Nanobody variants against an Xre/MbcA/ParS-like antitoxin domain

The target was an antitoxin Xre/MbcA/ParS-like toxin-binding domain-containing protein from Gammaproteobacteria.

Target sequence: MAQHNKSEVTLEALEAEIADLIDDPALREEWLNTKIPILESKTPKSYFHTPSDRTRLMQVVLEMKFGEIA

Starting nanobody, numbered sequentially along the chain: QVQLVESGGGSVQAGGSLRLSCAASGTTSSIYIMGWFRQAPGKEREGVAALKTSNGRTYYADSVKGRFTVSLDNAKNTVYLQMNSLKPEDTALYYCAAMSRSVGYFFRASSYDYWGQGTQVTVSA

Modelled complex:
């Protein structure tokens, strides 16, 4: 039986936060497939596959919504 | 083109409340996010609250959560900032801003295309 352990970022949680960030499906799909420098010039969608990658992308998504305010 | 006009600023004692208004006019159907920013003397402009126009979802800086509420009156194209439990640290020039239909950072001023003139809020100890 799979055990949900600590604060692992699931794909479902990540997709929900991305949909909240960009609610236009066309813009969301475009962003998901655009290489961006903060993700080592990889696409956001390439970060969907492992828990550590999803955690990194989640940090970026939350930064976009709430910012790094000094 | 979008024009934004803030109103409702003023002076109040700590613990008091104020309600700011931002009337939007022009091509308002292009607005994705309405945001409130503030700038105290000698400080950088900082994001306070944001609202998505498509669904009314709201976002707040940690420093104002639980005290400030942003809302939208679609019929009047007007966004409000209800500020409760005001502190002297909230003293600033408050700006309304609009982000057009693009992806951006909700709390970075550089993501916003249109700005109001600002309205002063002063909170005395």
């Amino acid at each position: 039986m799979a055990q949900h352990n600590k604060s692992e970022v699931t794909l479902e949680a990540l997709e929900a936060e991305i949909a909240d960030l960009i609610d236009d499906p066309a813009l969301r799909e475009e962003w998901l497939n655009t290489k961006i420098p903060i993700l080592e010039s990889k696409t956001p969608k390439s970060y969907f596959h492992t828990p550590s990658d999803r955690t990194r992308l989640m940090q970026v998504v939350l930064e976009m919504k709430f910012g790094e305010i000094a | 083109q979008v024009q934004l006009v803030e109103s409702g600023g003023g002076s109040v004692q700590a613990g008091g409340s104020l309600r700011l208004s931002c009337a939007a006019s022009g091509t308002t159907s292009s607005i994705y996010i309405m945001g409130w920013f503030r700038q105290a003397p000698g400080k950088e402009r900082e994001g306070v609250a944001a609202l998505k126009t498509s669904n009314g979802r709201t976002y707040y800086a940690d420093s104002v959560k639980g005290r400030f509420t942003v809302s939208l009156d679609n019929a009047k194209n007007t966004v409000y900032l209800q500020m409760n439990s005001l502190k002297p640290e909230d003293t600033a020039l408050y700006y309304c801003a609009a982000m057009s239909r693009s992806v951006g950072y909700f709390f970075r001023a550089s993501s916003y295309d249109y700005w109001g003139q600002g309205t002063q809020v002063t909170v005395s100890a």

All structures and effects described here are predictions from a structural model, plausible but untested by experiment.

The first mutant, S54G+Y105H, was expected to hurt badly. In the binder, Ser54 of CDR2 had hydrogen-bonded to the target's Asp23, and Tyr105 of CDR3 had rested against its Glu63 and Met64. Glycine has no hydroxyl and histidine offers a smaller, more polar ring. No reliable complex emerged, and either replacement could have been responsible.

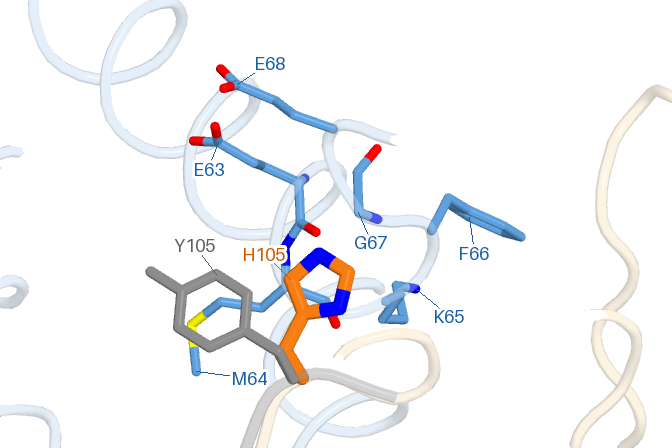
Y105H laid onto the parent pose near target Glu63 and Met64, with the old side chain gray, the new one orange and target residues blue. Each close-up shows one of several predicted models, with close polar atoms joined by dashes; some don't hold up in repeat predictions, and the text doesn't count them.

V103I+F106G, both in CDR3, was also expected to do serious harm. Val103 had lain against target Ile22 and Trp31, while Phe106 had covered target Leu21 and Lys65 and made a backbone hydrogen bond with Met64. The model found no convincing placement. Losing the large ring seemed the likelier cause, though this pair could not establish that.

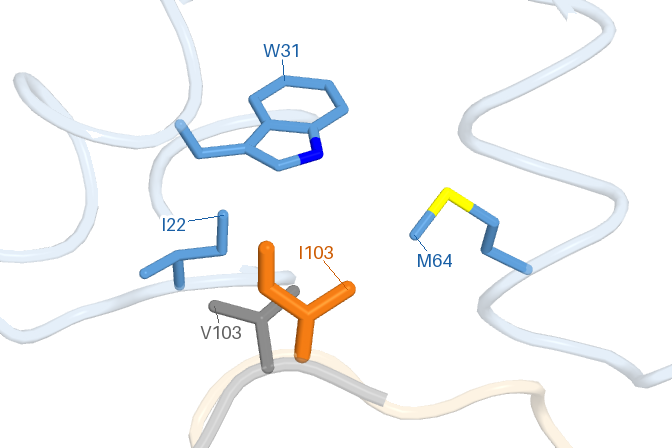
V103I with target Ile22, Trp31 and Met64.

F107D was expected to hurt severely. This CDR3 phenylalanine had packed against the target's Phe66, and with aspartate there the binder had no dependable pose. A short, charged side chain was presumably a poor partner for an aromatic ring.

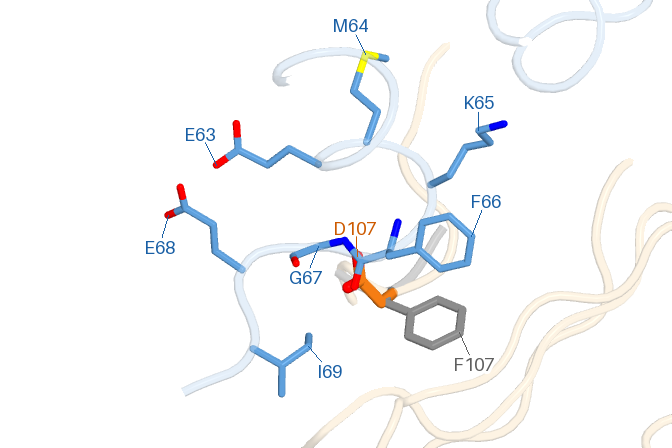
F107D laid onto the parent pose near target Phe66 and its neighbors.

For Y105E+R108L, the expectation was again a large loss. Tyr105 had lain on target Glu63 and Met64, whereas Arg108, also in CDR3, had only grazed Glu63. The mutant could not be placed reliably. Adding an acid and removing a base beside a target glutamate may have compounded the loss of the ring.

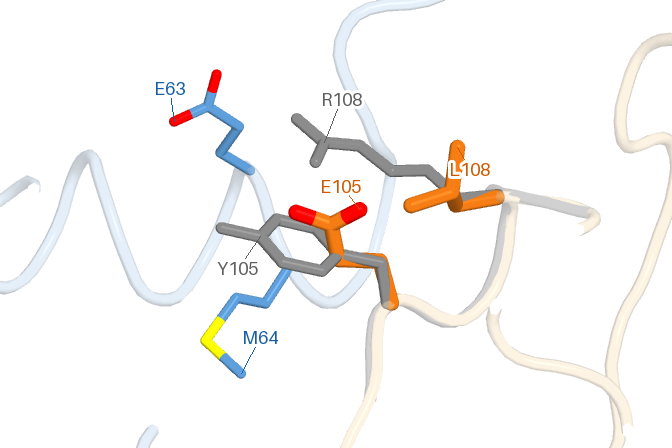
Y105E+R108L laid onto the parent pose beside target Glu63 and Met64.

Y59K, in CDR2, was expected to hurt greatly. The tyrosine had hydrogen-bonded to target Asp20 while leaning on Lys65 and Phe66. Lysine might have paired with Asp20, but no credible complex formed, perhaps because it lacked a flat face for Phe66 and brought positive charge near Lys65.

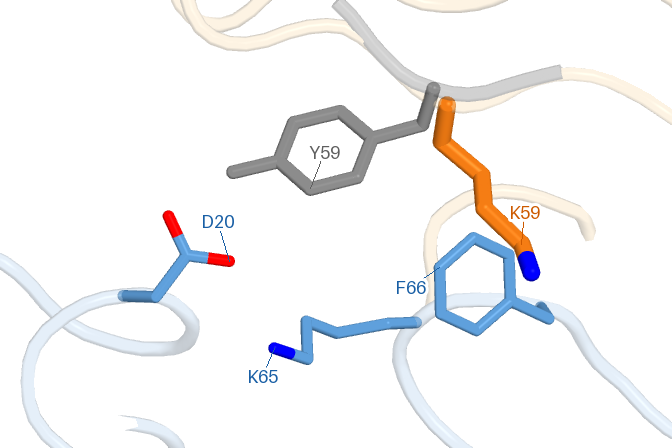
Y59K laid onto the parent pose with target Asp20, Lys65 and Phe66.

Y32F+F106R was expected to make little difference. In CDR1, removing the Tyr32 hydroxyl cost a hydrogen bond to the backbone of target Leu21, leaving a ring that just brushed Leu21 and Asp23. Arg106 kept the packing on target Leu21 and Lys65, probably through its long aliphatic stem, along with the backbone bond to Met64. The starting design remained the parent sequence.

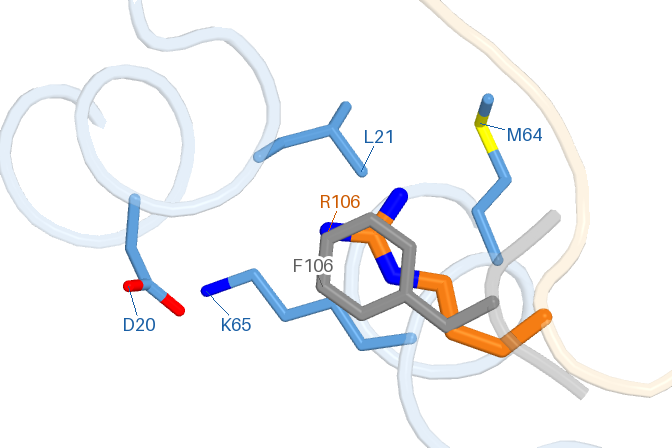
F106R with target Asp20, Leu21, Met64 and Lys65.

R57K+S102A was expected to help, and it became the parent sequence. In CDR2, Lys57 preserved the arginine's packing and salt bridge with target Asp20. In CDR3, Ala102 settled against target Leu27, where serine had made no lasting contact, although the binder's Tyr32 lost its bond to Leu21. The new nonpolar contact may have contributed, but neither replacement was tested alone.

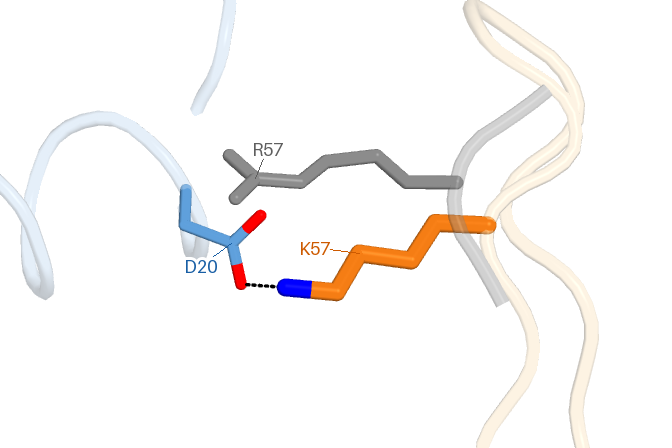
R57K beside target Asp20.

Y105Q was expected to hurt a great deal. The tyrosine had packed on target Glu63 and Met64, and glutamine left the binder without a trustworthy pose. As a lone replacement, it showed that this position mattered, probably because a flexible amide could not stand in for the broad phenolic ring.

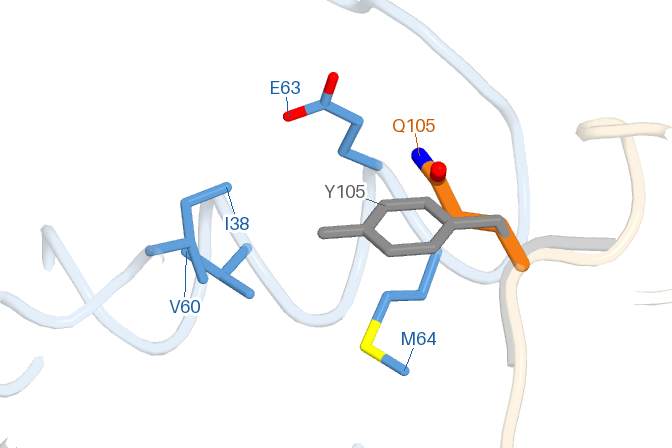
Y105Q laid onto the parent pose among target Ile38, Val60, Glu63 and Met64.

A heavy penalty was expected from K52S+G104L. Lys52 in CDR2 had bonded to the backbone of target Asp20 and formed a salt bridge with Asp23, while Gly104 in CDR3 had lightly touched target Leu21 and Met64. No arrangement was convincing. Serine lacks lysine's reach and charge, and leucine may have crowded the loop, but the two effects could not be separated.

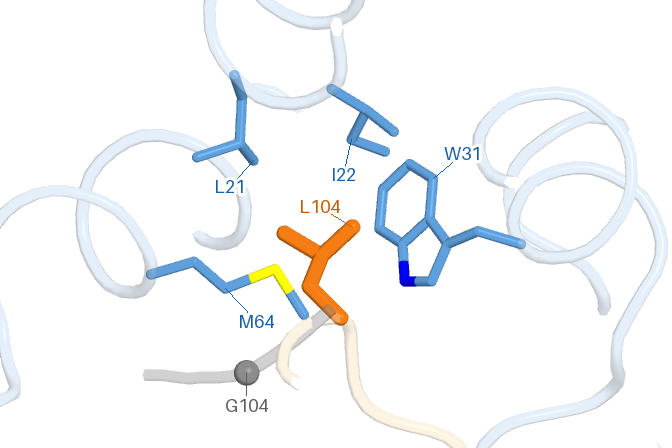
G104L with target Leu21, Ile22, Trp31 and Met64.

F106G by itself was expected to hurt sharply. The phenylalanine had covered target Leu21 and Lys65 and bonded through its backbone to Met64. Glycine could in principle keep that bond, yet no reliable pose remained, suggesting that side-chain bulk held this stretch of CDR3 in place.

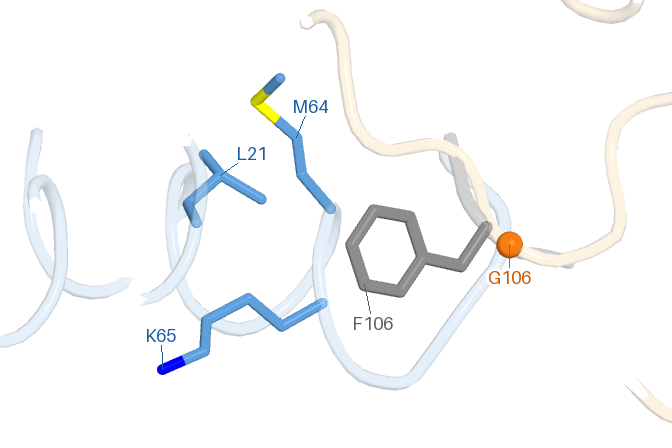
F106G with target Leu21, Met64 and Lys65.

Y59H was expected to help and was carried into the parent sequence. Histidine kept the hydrogen bond to target Asp20 and the packing on Phe66, but gave up Lys65. The pose shifted: the binder's Tyr32 now packed on and hydrogen-bonded to target Asp23, and its Lys52 gained a salt bridge with Asp20. Meanwhile Ala102 left target Leu27, and Val103 left Ile22 and Trp31. The smaller ring may have let the binder sit better against the two aspartates.

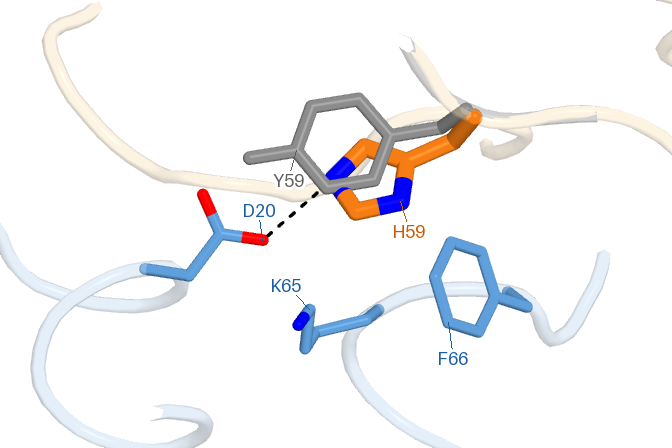
Y59H with target Asp20, Lys65 and Phe66, the old binder laid onto the new pose.

K57R+H59R was expected to hurt markedly. Lys57 had salt-bridged to target Asp20, and His59 had linked Asp20 with Phe66. With arginine at both positions, the complex could not be modelled with confidence. Arg57 had been tolerated earlier, so suspicion fell on position 59, where lysine had also fared poorly, though the pair did not prove it.

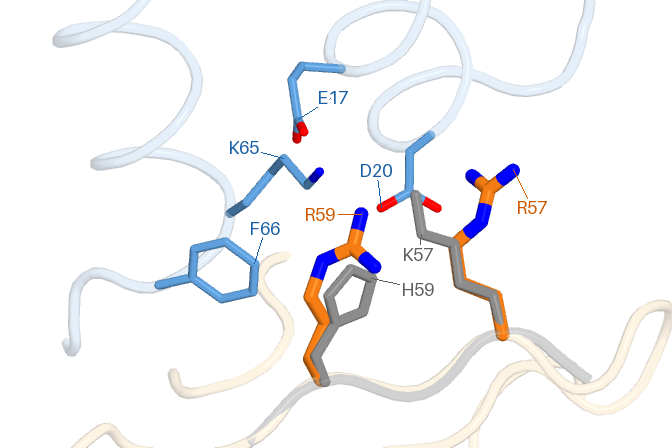
K57R+H59R laid onto the parent pose near target Glu17, Asp20, Lys65 and Phe66.

F106R, now alone, was expected to hurt badly. In the shifted pose, Phe106 had packed on target Asp20, Lys65 and Phe66, with its backbone bonded to Lys65. Arginine gave no dependable complex here despite being tolerated alongside Y32F earlier. The new surroundings may have demanded a ring more strictly.

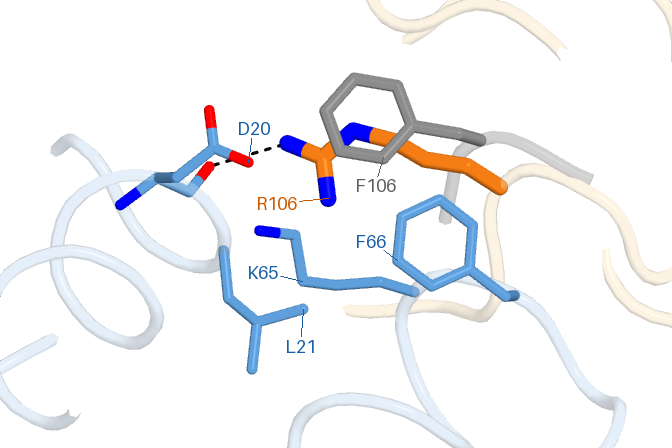
F106R with target Asp20, Leu21, Lys65 and Phe66.

With Y32F+F107L, substantial harm was expected. Tyr32 had been packing on and hydrogen-bonding to target Asp23, and Phe107 had lain against target Phe66. The mutant lacked both the hydroxyl and the aromatic partner for Phe66, and had no secure placement. Y32F had been tolerated in another pair, but that was before Tyr32 engaged Asp23, so either loss could have mattered.

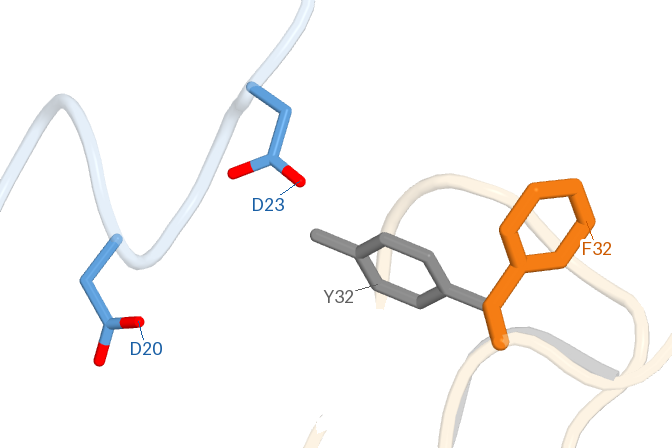
Y32F laid onto the parent pose near target Asp20 and Asp23.

A102S+F106Y was expected to help, making it the next parent sequence. Position 102 returned to serine, and neither residue there held a steady contact. Tyr106 retained the packing on target Asp20, Lys65 and Phe66 and the backbone bond to Lys65, while adding hydrogen bonds to the side chain and backbone of Asp20. The hydroxyl was thus the likelier source of the gain, though it was not isolated. Elsewhere, Lys57 lost its salt bridge with Asp20, and the binder's framework Glu46 came near the like-charged target Glu68.

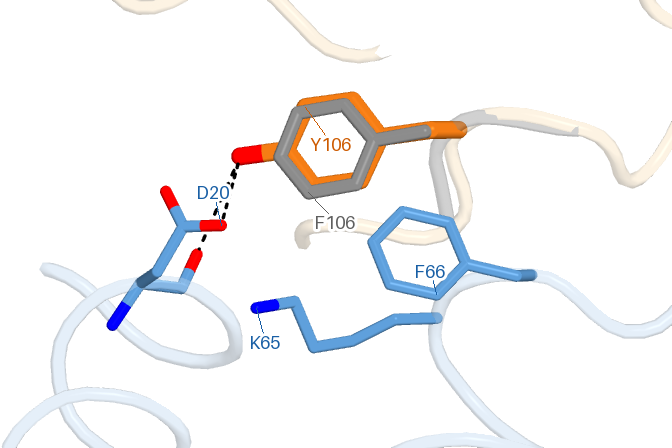
F106Y with target Asp20, Lys65 and Phe66.

Y105F+R108Y was expected to hurt considerably. Tyr105 had packed on target Leu21 and Met64, but phenylalanine kept only Met64. Tyr108 rested on target Gly67, where arginine had skimmed Met64, Gly67 and Ile69. The binder's Glu46 moved away from target Glu68, but its Gly47 lost a backbone hydrogen bond to that residue, and its Lys57 approached the target's positive Lys65. These changes may have added up, though neither replacement could be singled out.

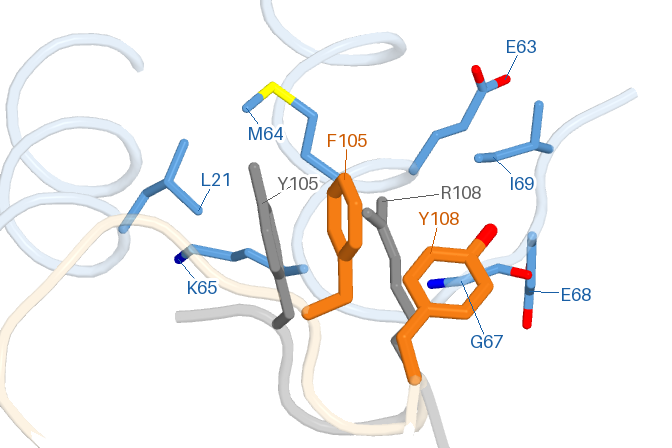
Y105F+R108Y with target Leu21, Met64, Gly67 and neighboring residues.

The best design was therefore the A102S+F106Y mutant, which differed from the start by R57K+Y59H+F106Y. It was predicted to be far better than the starting nanobody, with moderate confidence in its modelled interface.

Final sequence: QVQLVESGGGSVQAGGSLRLSCAASGTTSSIYIMGWFRQAPGKEREGVAALKTSNGKTHYADSVKGRFTVSLDNAKNTVYLQMNSLKPEDTALYYCAAMSRSVGYYFRASSYDYWGQGTQVTVSA

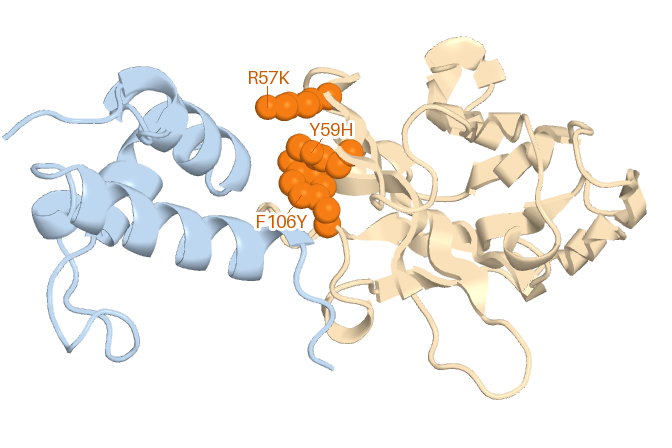
The final complex, with the target pale blue, the binder pale orange and the side chains that differ from the start as orange spheres.

Taken together, the predictions favored a binder that offered hydrogen-bond donors and positive charge to the target's Asp20 and Asp23, and rings to its Leu21, Met64, Lys65 and Phe66. On the binder, Lys52 reached both aspartates, Tyr32 engaged Asp23, and Lys57 rested on Asp20. Position 59 preferred a polar ring, histidine over tyrosine, spanning Asp20 and Phe66. In CDR3, the favored run was Gly104, bonded through its backbone to target Leu21, followed by Tyr105, Tyr106 and Phe107, with Tyr106 supplying both packing and hydrogen bonds. The predictions argued against long basic side chains at 59, replacing the tyrosine at 105, glycine at 106 or arginine there in the shifted pose, and an acid at 107 facing Phe66.